Side-chain changes in a nanobody designed against a cation transport ATPase

The surface covered by the binder was a mostly helical patch on a cation transport ATPase from Eubacteriales, modelled from a sequence that may represent only one domain of the protein. The patch combined small nonpolar side chains with acidic residues and an arginine. The binder was a nanobody (VHH) whose three antigen-binding loops, CDR1, CDR2 and CDR3, all reached this surface.

Target sequence: MYQTTVNIEGMACGMCESHINDAIRRAFPAAKKVSSSRRKKTSVFYTEEPVDPSDIQAVIEASGYHYLSSETACCEKKKGLFRRS

Starting nanobody sequence: DVQLVESGGGLVNPGGSLRLSCAASGRTSAIFAIGWFRQAPGKEREFVVAIRKDRILGDAVSLEGRFTISRDNAKNTVYLQINSLRPEDTAVYYCASGIPYGGSDTLDEDDVNYWGQGTLVTVSS

Here is the predicted structure of the unmutated complex.
């Protein structure tokens, strides 16, 4: 399971969190535990396979918000296990 | 803001072919799936075909394989090749960009974020 955190600018209103959550669920139907925080300026979701950042960017931008970046991590959260940190 | 501009429409004989182009400009990072709708006289606008990365959305059986979509990412342009044209293909063809709902193989009109102005294709009878 992979955790993706998306950094987003432009969540100015109370409805923005729900709007982004719905857009993510619509575009990525395998996404679980989709949540967005206006205060943290992030969205977080979980998938069995990593999602291409360019797809994430398109969904956020098409919804009317500004995509800044995203980070994806394995659900185990181990340091220095097999690969790069 | 995304702008979509269609070209390539015109008058064609039955059995002929046309290639429609859709040039995208502006905030193209907002484009997820891009493709084509059409509206025949007196009919509702209907989805034809779209492309998302390397995946094609649309019902090829209902179109009998006569419509082929392709993309040139360097030019931000999507093409629709229409072969074996029939009088019933007469319509205004619209370029559209949107996000397919729930893993759908089609793009609903309500899910379209950006529309082009349309280009007319007329197949003589």
């Amino acid at each position: 399971m992979y955790q993706t955190t998306v950094n987003i600018e432009g969540m100015a209103c109370g409805m923005c969190e729900s709007h982004i959550n719905d857009a993510i669920r619509r575009a990525f139907p395998a996404a679980k535990k989709v949540s967005s925080s206006r205060r943290k300026k992030t969205s977080v979701f979980y998938t069995e396979e990593p999602v291409d950042p360019s797809d994430i960017q398109a969904v956020i931008e098409a919804s009317g918000y500004h995509y800044l970046s995203s980070e994806t991590a394995c659900c185990e959260k181990k340091k220095g296990l097999f690969r790069r940190s | 803001d995304v702008q979509l501009v269609e070209s390539g429409g015109g008058l064609v004989n039955p059995g002929g072919s046309l290639r429609l182009s859709c040039a995208a400009s502006g905030r193209t990072s907002a484009i997820f799936a891009i493709g084509w709708f059409r509206q025949a006289p007196g009919k509702e606008r209907e989805f034809v075909v779209a492309i998302r990365k390397d995946r094609i959305l649309g019902d090829a059986v209902s179109l009998e394989g006569r419509f082929t979509i392709s993309r040139d990412n360097a030019k931000n342009t999507v093409y629709l090749q229409i072969n074996s044209l029939r009088p019933e293909d007469t319509a205004v063809y619209y370029c559209a960009s949107g996000i397919p709902y729930g893993g759908s193989d089609t793009l609903d009109e309500d899910d379209v974020n950006y529309w082009g102005q349309g280009t007319l294709v007329t197949v003589s009878s």

All structures and binding outcomes were estimated by computation, and none was measured. Residues were numbered sequentially along each chain, without an antibody numbering scheme.

In the starting model, CDR1 lay along the target helix bearing Q57 and E61, with binder F32 resting on target D55, A58 and V59. In CDR2, R52 formed a salt bridge with target D55, and K53 with target D52 and D55. CDR3 covered target R26, A27 and V59. Each variant was built from, and compared with, the best design available at that point, termed the working design.

The change Y114W replaced a CDR3 tyrosine that only grazed target E61 and A62. Introducing it was predicted to leave binding about the same, and it was not adopted. The tryptophan rested against target A62, but this added contact at the rim of the interface apparently contributed little.

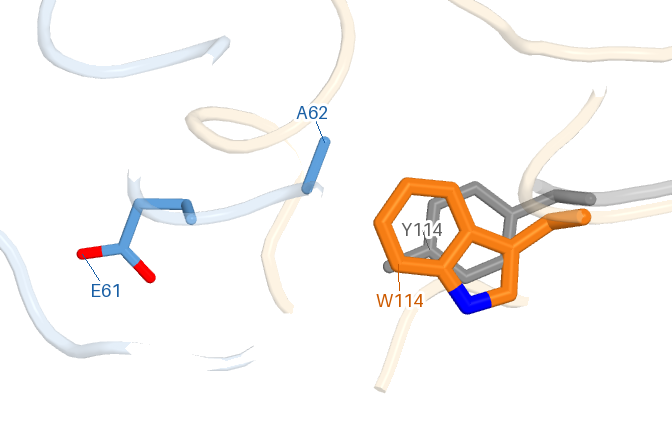
Y114W is shown beside target E61 and A62, with the old side chain in gray, the new one in orange and target residues in blue. Dashes in these pictures mark polar contacts in a single prediction; the text counts only contacts that most of the models share.

I99F and Y101V were made together in CDR3, where I99 had lain against target A27 and V59, and Y101 against target R26. The binder carrying both fell far short of the working design in predicted binding. It could not be placed reliably on the target. Phenylalanine may have been too bulky for the isoleucine's site, or valine too short to reach the arginine, but the two effects were not separated.

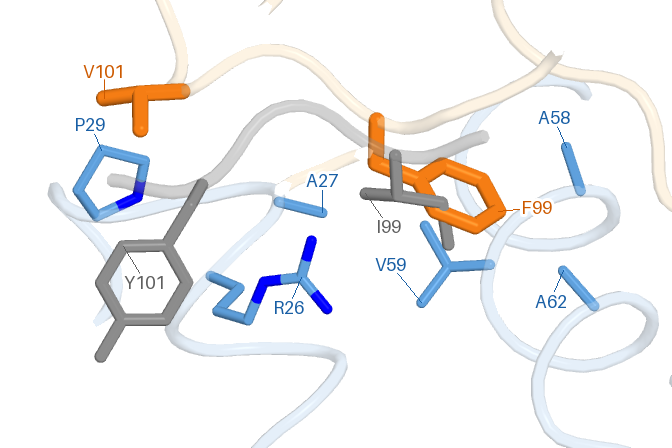
I99F and Y101V are shown with target R26, A27, P29, A58, V59 and A62.

K53I exchanged the CDR2 lysine that paired with target D52 and D55 for a branched, nonpolar residue. With this change, the binder was predicted to hold the target far less firmly. No dependable binding mode emerged. The likely cost was the loss of the salt bridges, which would leave the target aspartates facing a side chain unable to offset their charge.

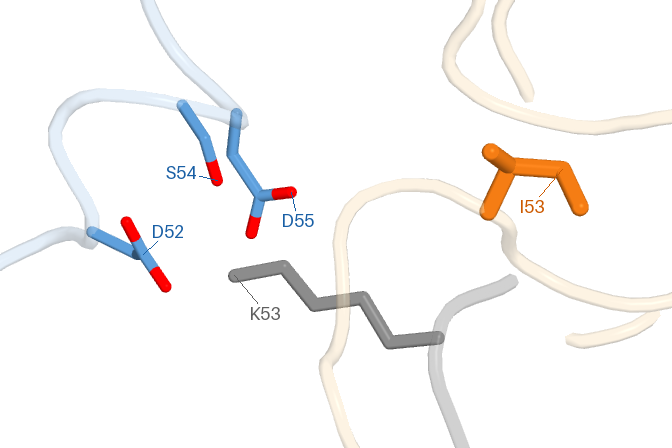
K53I is overlaid on the earlier design's pose, near target D52, S54 and D55.

A30I enlarged a CDR1 alanine that sat against target E61 and A62. Introducing it lowered predicted binding sharply, and the position of the nanobody became uncertain. The alanine methyl group probably lay so close to the helix that isoleucine could not fit without displacing the loop.

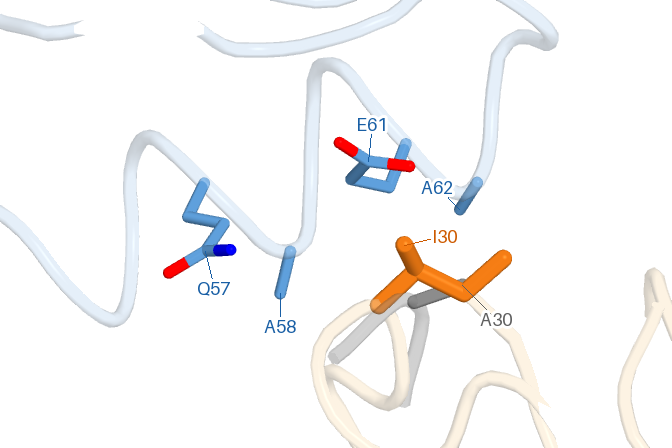
A30I is overlaid on the earlier design's pose, near target Q57, A58, E61 and A62.

I31E in CDR1 was combined with G102Y in CDR3. Binder I31 had made only marginal contact with target A58, whereas G102 shared a backbone-to-backbone hydrogen bond with target R26. This variant was predicted to bind far more weakly than the working design, and it yielded no trustworthy contacts. A new negative charge near an acidic helix, or an aromatic ring at a close backbone approach, could have been responsible, but neither change was tested alone.

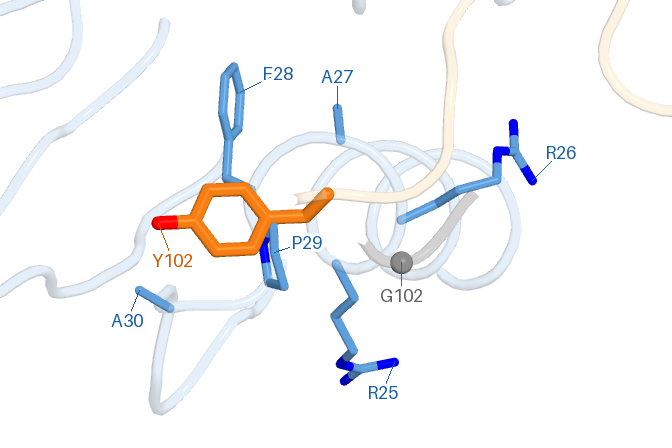
G102Y is overlaid on the earlier design's pose, beside target residues R25 to A30.

R27Y replaced a CDR1 arginine that lay along target E61, forming a salt bridge with its side chain and a hydrogen bond with its backbone. With tyrosine, the binder held the target less firmly in the prediction, and its placement was unresolved. Tyrosine can pack and donate a hydrogen bond but carries no positive charge, so the lost ion pair was a plausible cause.

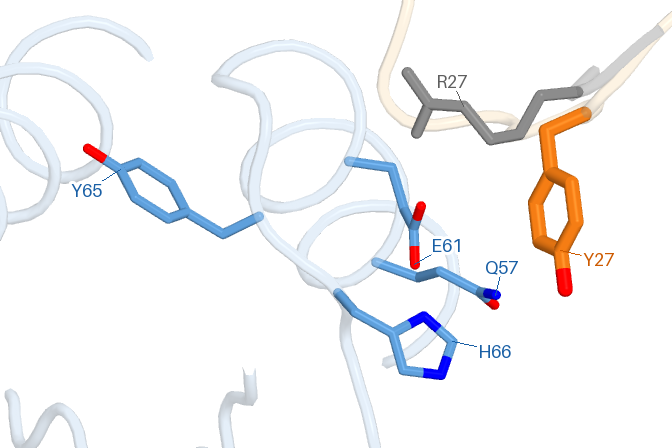
R27Y is overlaid on the earlier design's pose, near target Q57, E61, Y65 and H66.

A30V placed a small branched residue at the CDR1 alanine facing target E61 and A62. Introducing it greatly reduced computed binding, and no well-defined complex was obtained. Valine is a carbon smaller than isoleucine but also branches next to the backbone, which suggested that even modest extra bulk crowded the helix.

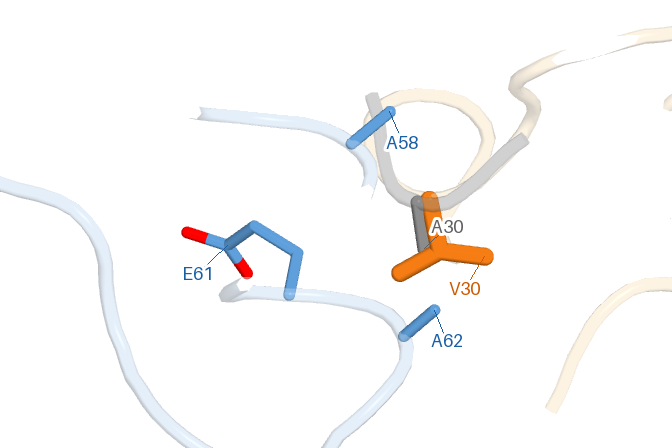
A30V is shown with target A58, E61 and A62.

G103W put a large ring on a CDR3 glycine that lightly brushed target R26 and P29. The binder carrying it underperformed the working design in predicted binding. Its contacts could not be assigned with confidence. The loop may have needed the backbone freedom of glycine here, or may have lacked room for tryptophan.

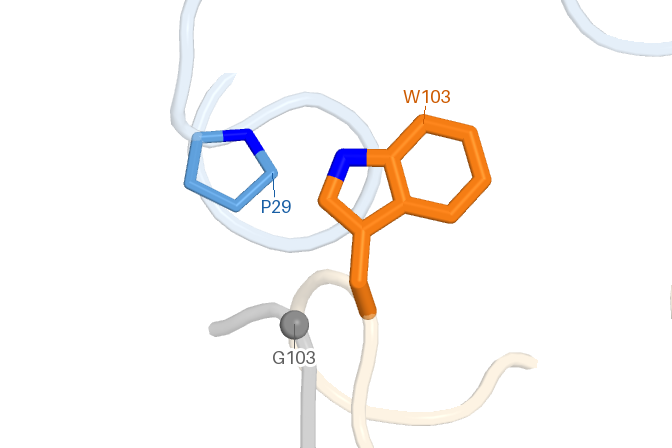
G103W is shown with target P29.

A30M and N113T altered, respectively, the CDR1 alanine against target E61 and A62 and a CDR3 asparagine that just reached target A62. With both changes, the binder was expected to hold the target much less firmly, and the model gave no reliable arrangement. Crowding by methionine would agree with the isoleucine and valine results, although a contribution from N113T could not be excluded.

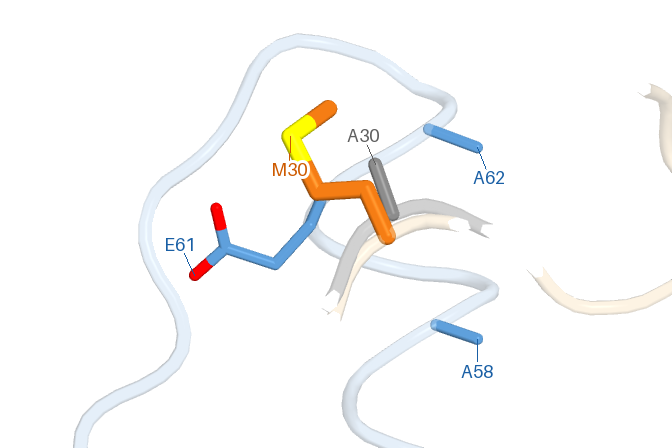
A30M is overlaid on the earlier design's pose, near target A58, E61 and A62.

D111Q neutralized a CDR3 aspartate at the fringe of target R26. Introducing it left predicted binding essentially intact, and the starting sequence remained the working design. The glutamine made no persistent contact with the target, so the aspartate's glancing interaction had probably been worth little in this background.

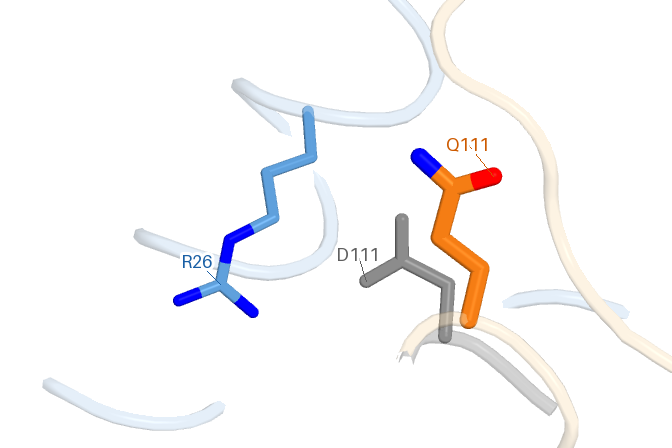
D111Q is shown with target R26.

D108R reversed the charge of a CDR3 residue that had no lasting contact with the target. The binder carrying it outperformed the working design in predicted binding and took its place. The arginine did not engage the target either, so direct contacts did not explain the gain. An effect on loop conformation or longer-range electrostatics was possible.

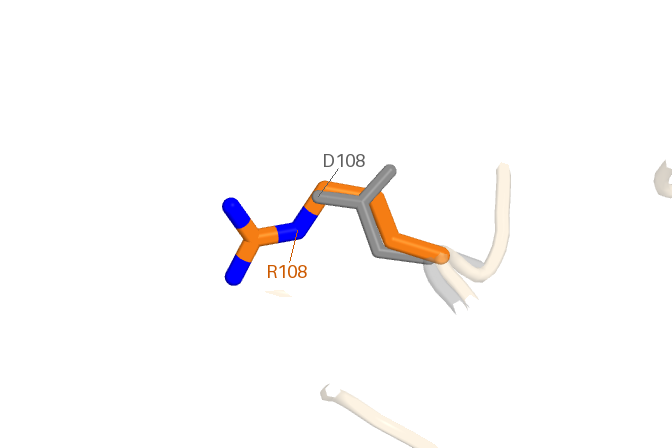
D108R is shown with no target residue close enough to be drawn.

L107F, made on the design containing D108R, changed the adjacent CDR3 residue, which also lay clear of the target. With phenylalanine, the binder was predicted to hold the target more firmly, and the change was carried forward. F107 made no stable target contact, but packing shifted elsewhere. Binder F32 gained contact with target A27 and F28, and binder I99 reached target A62, which binder A30 no longer touched. The ring may therefore have acted indirectly, by adjusting how the loops settled on the nonpolar patch.

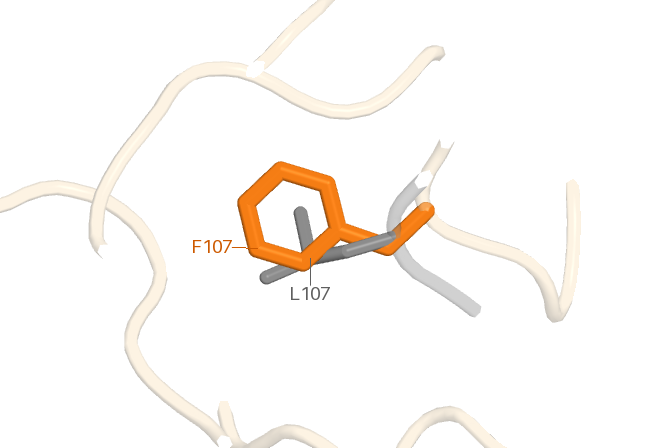
L107F is shown with no target residue near enough to appear.

S29Q and G102L were then made together. In the working design, CDR1 S29 touched target Q57 and formed hydrogen bonds with target E61 and, backbone to backbone, with target A58, while CDR3 G102 retained its backbone bond to target R26. Introducing the pair raised predicted binding, and both entered the working design. Q29 kept only the contact with Q57, whereas L102 preserved the backbone bond and added packing against target P29. Elsewhere, binder D111 came to rest on target R26 and binder N113 formed a hydrogen bond with the backbone of target A62. Binder R27 and F32 lost their packing against target E61 and F28, respectively. Leucine against the nonpolar proline ring was a plausible source of the gain, but this variant alone could not apportion credit.

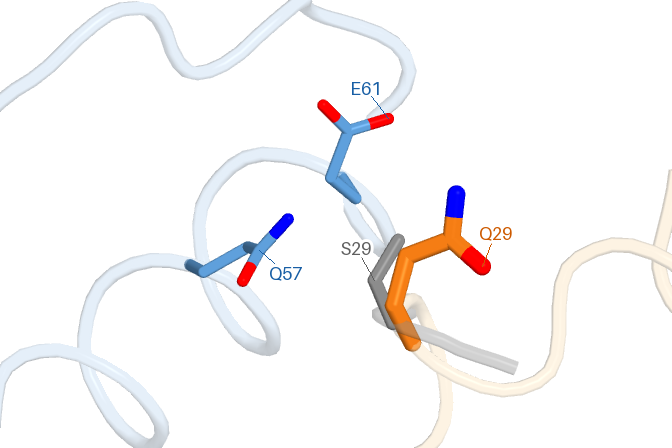
S29Q is shown with target Q57 and E61.

Q29S restored serine in place of the CDR1 glutamine lying against target Q57, while retaining L102. This binder roughly matched the working design in predicted binding, so Q29 stayed. The serine formed a hydrogen bond with target E61 in place of the Q57 contact, apparently an even trade. Because the preceding gain survived the reversal, it most likely came from G102L. It also followed that the earlier loss with I31E and G102Y did not reflect a strict need for glycine at binder position 102.

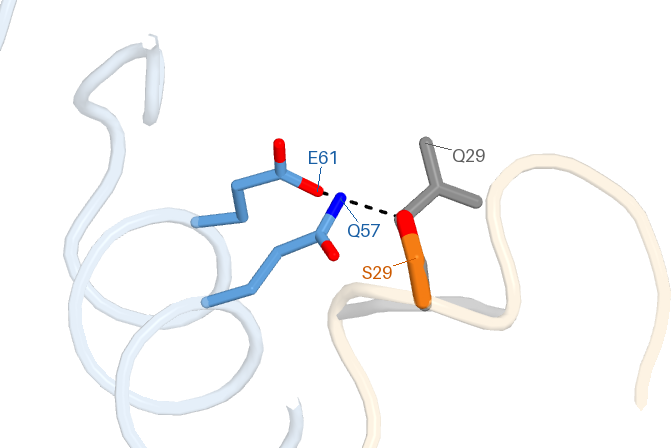
Q29S is shown with target Q57 and E61.

I99E introduced a charge at the CDR3 isoleucine, which by then contacted target R26, A27, V59 and A62 and made a hydrogen bond to R26 through its backbone. With glutamate, the modelled binder held the target far less firmly, and the change was discarded. No credible docked arrangement remained. Burying a carboxylate among alanine and valine side chains probably cost more than the nearby target arginine could repay. Together with the variant containing I99F, this suggested a site suited to a medium-sized aliphatic residue.

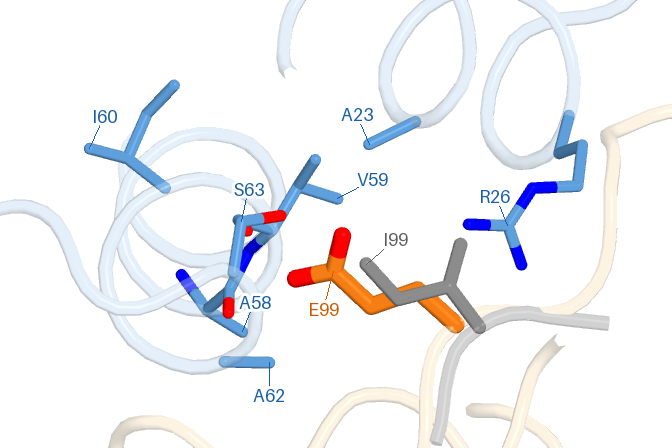
I99E is overlaid on the earlier design's pose, among target residues including A23, R26, V59 and A62.

A30S added a hydroxyl group to the CDR1 alanine, which now rested on target E61. Introducing it lowered predicted binding, and alanine was retained. The serine still touched E61, but binder R27 lost its hydrogen bond to the backbone of that target residue. A slightly larger, more polar group may have nudged the loop, consistent with the heavier losses seen with bulkier residues at this position.

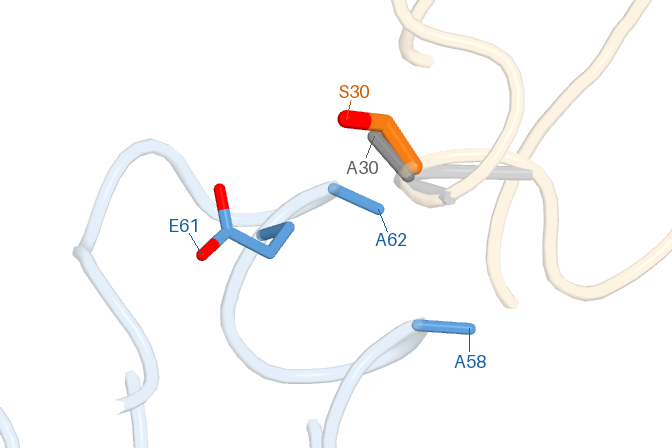
A30S is shown with target A58, E61 and A62.

The best design overall carried S29Q, G102L, L107F and D108R. It was predicted to bind far better than the starting nanobody, and its interface was modelled with confidence.

Final nanobody sequence: DVQLVESGGGLVNPGGSLRLSCAASGRTQAIFAIGWFRQAPGKEREFVVAIRKDRILGDAVSLEGRFTISRDNAKNTVYLQINSLRPEDTAVYYCASGIPYLGSDTFREDDVNYWGQGTLVTVSS

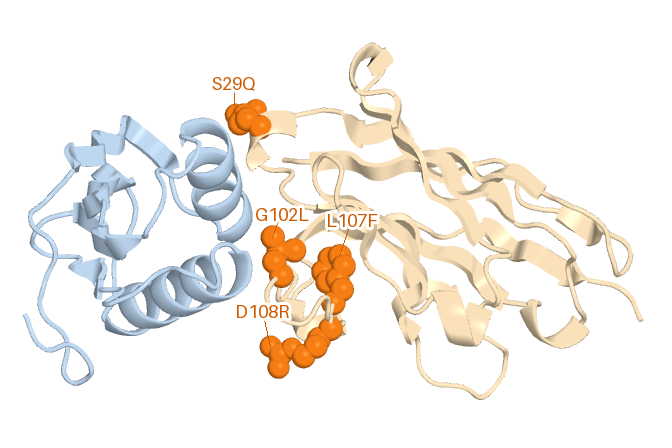
The whole final complex is shown with the target in pale blue, the binder in pale orange and the side chains that differ from the start as orange spheres.

Taken together, the predictions favored a nonpolar center flanked by complementary charges. Binder F32 and I99 covered the patch formed by target A27, A58, V59 and A62. Around them, basic side chains met the target's acids, with binder R27 on target E61, R52 on D55, and K53 on D52 and D55. The roles of F32 and R52 were inferred from modelled contacts alone, since neither was changed. Target R26 was held by binder Y101, by the backbone at binder positions 99 and 102, and in the final model by a salt bridge from binder D111, although that aspartate had been dispensable earlier.

The predictions also favored alanine at binder position 30 and leucine at 102, where it could reach target P29 while keeping the backbone hydrogen bond. Phenylalanine at 107 and arginine at 108 were preferred despite making no steady contact, whereas position 29 accepted serine or glutamine and position 114 tyrosine or tryptophan. The computed outcomes argued against enlarging binder A30, removing the positive charge at 27 or 53, placing an acid at 99, or putting tryptophan at 103.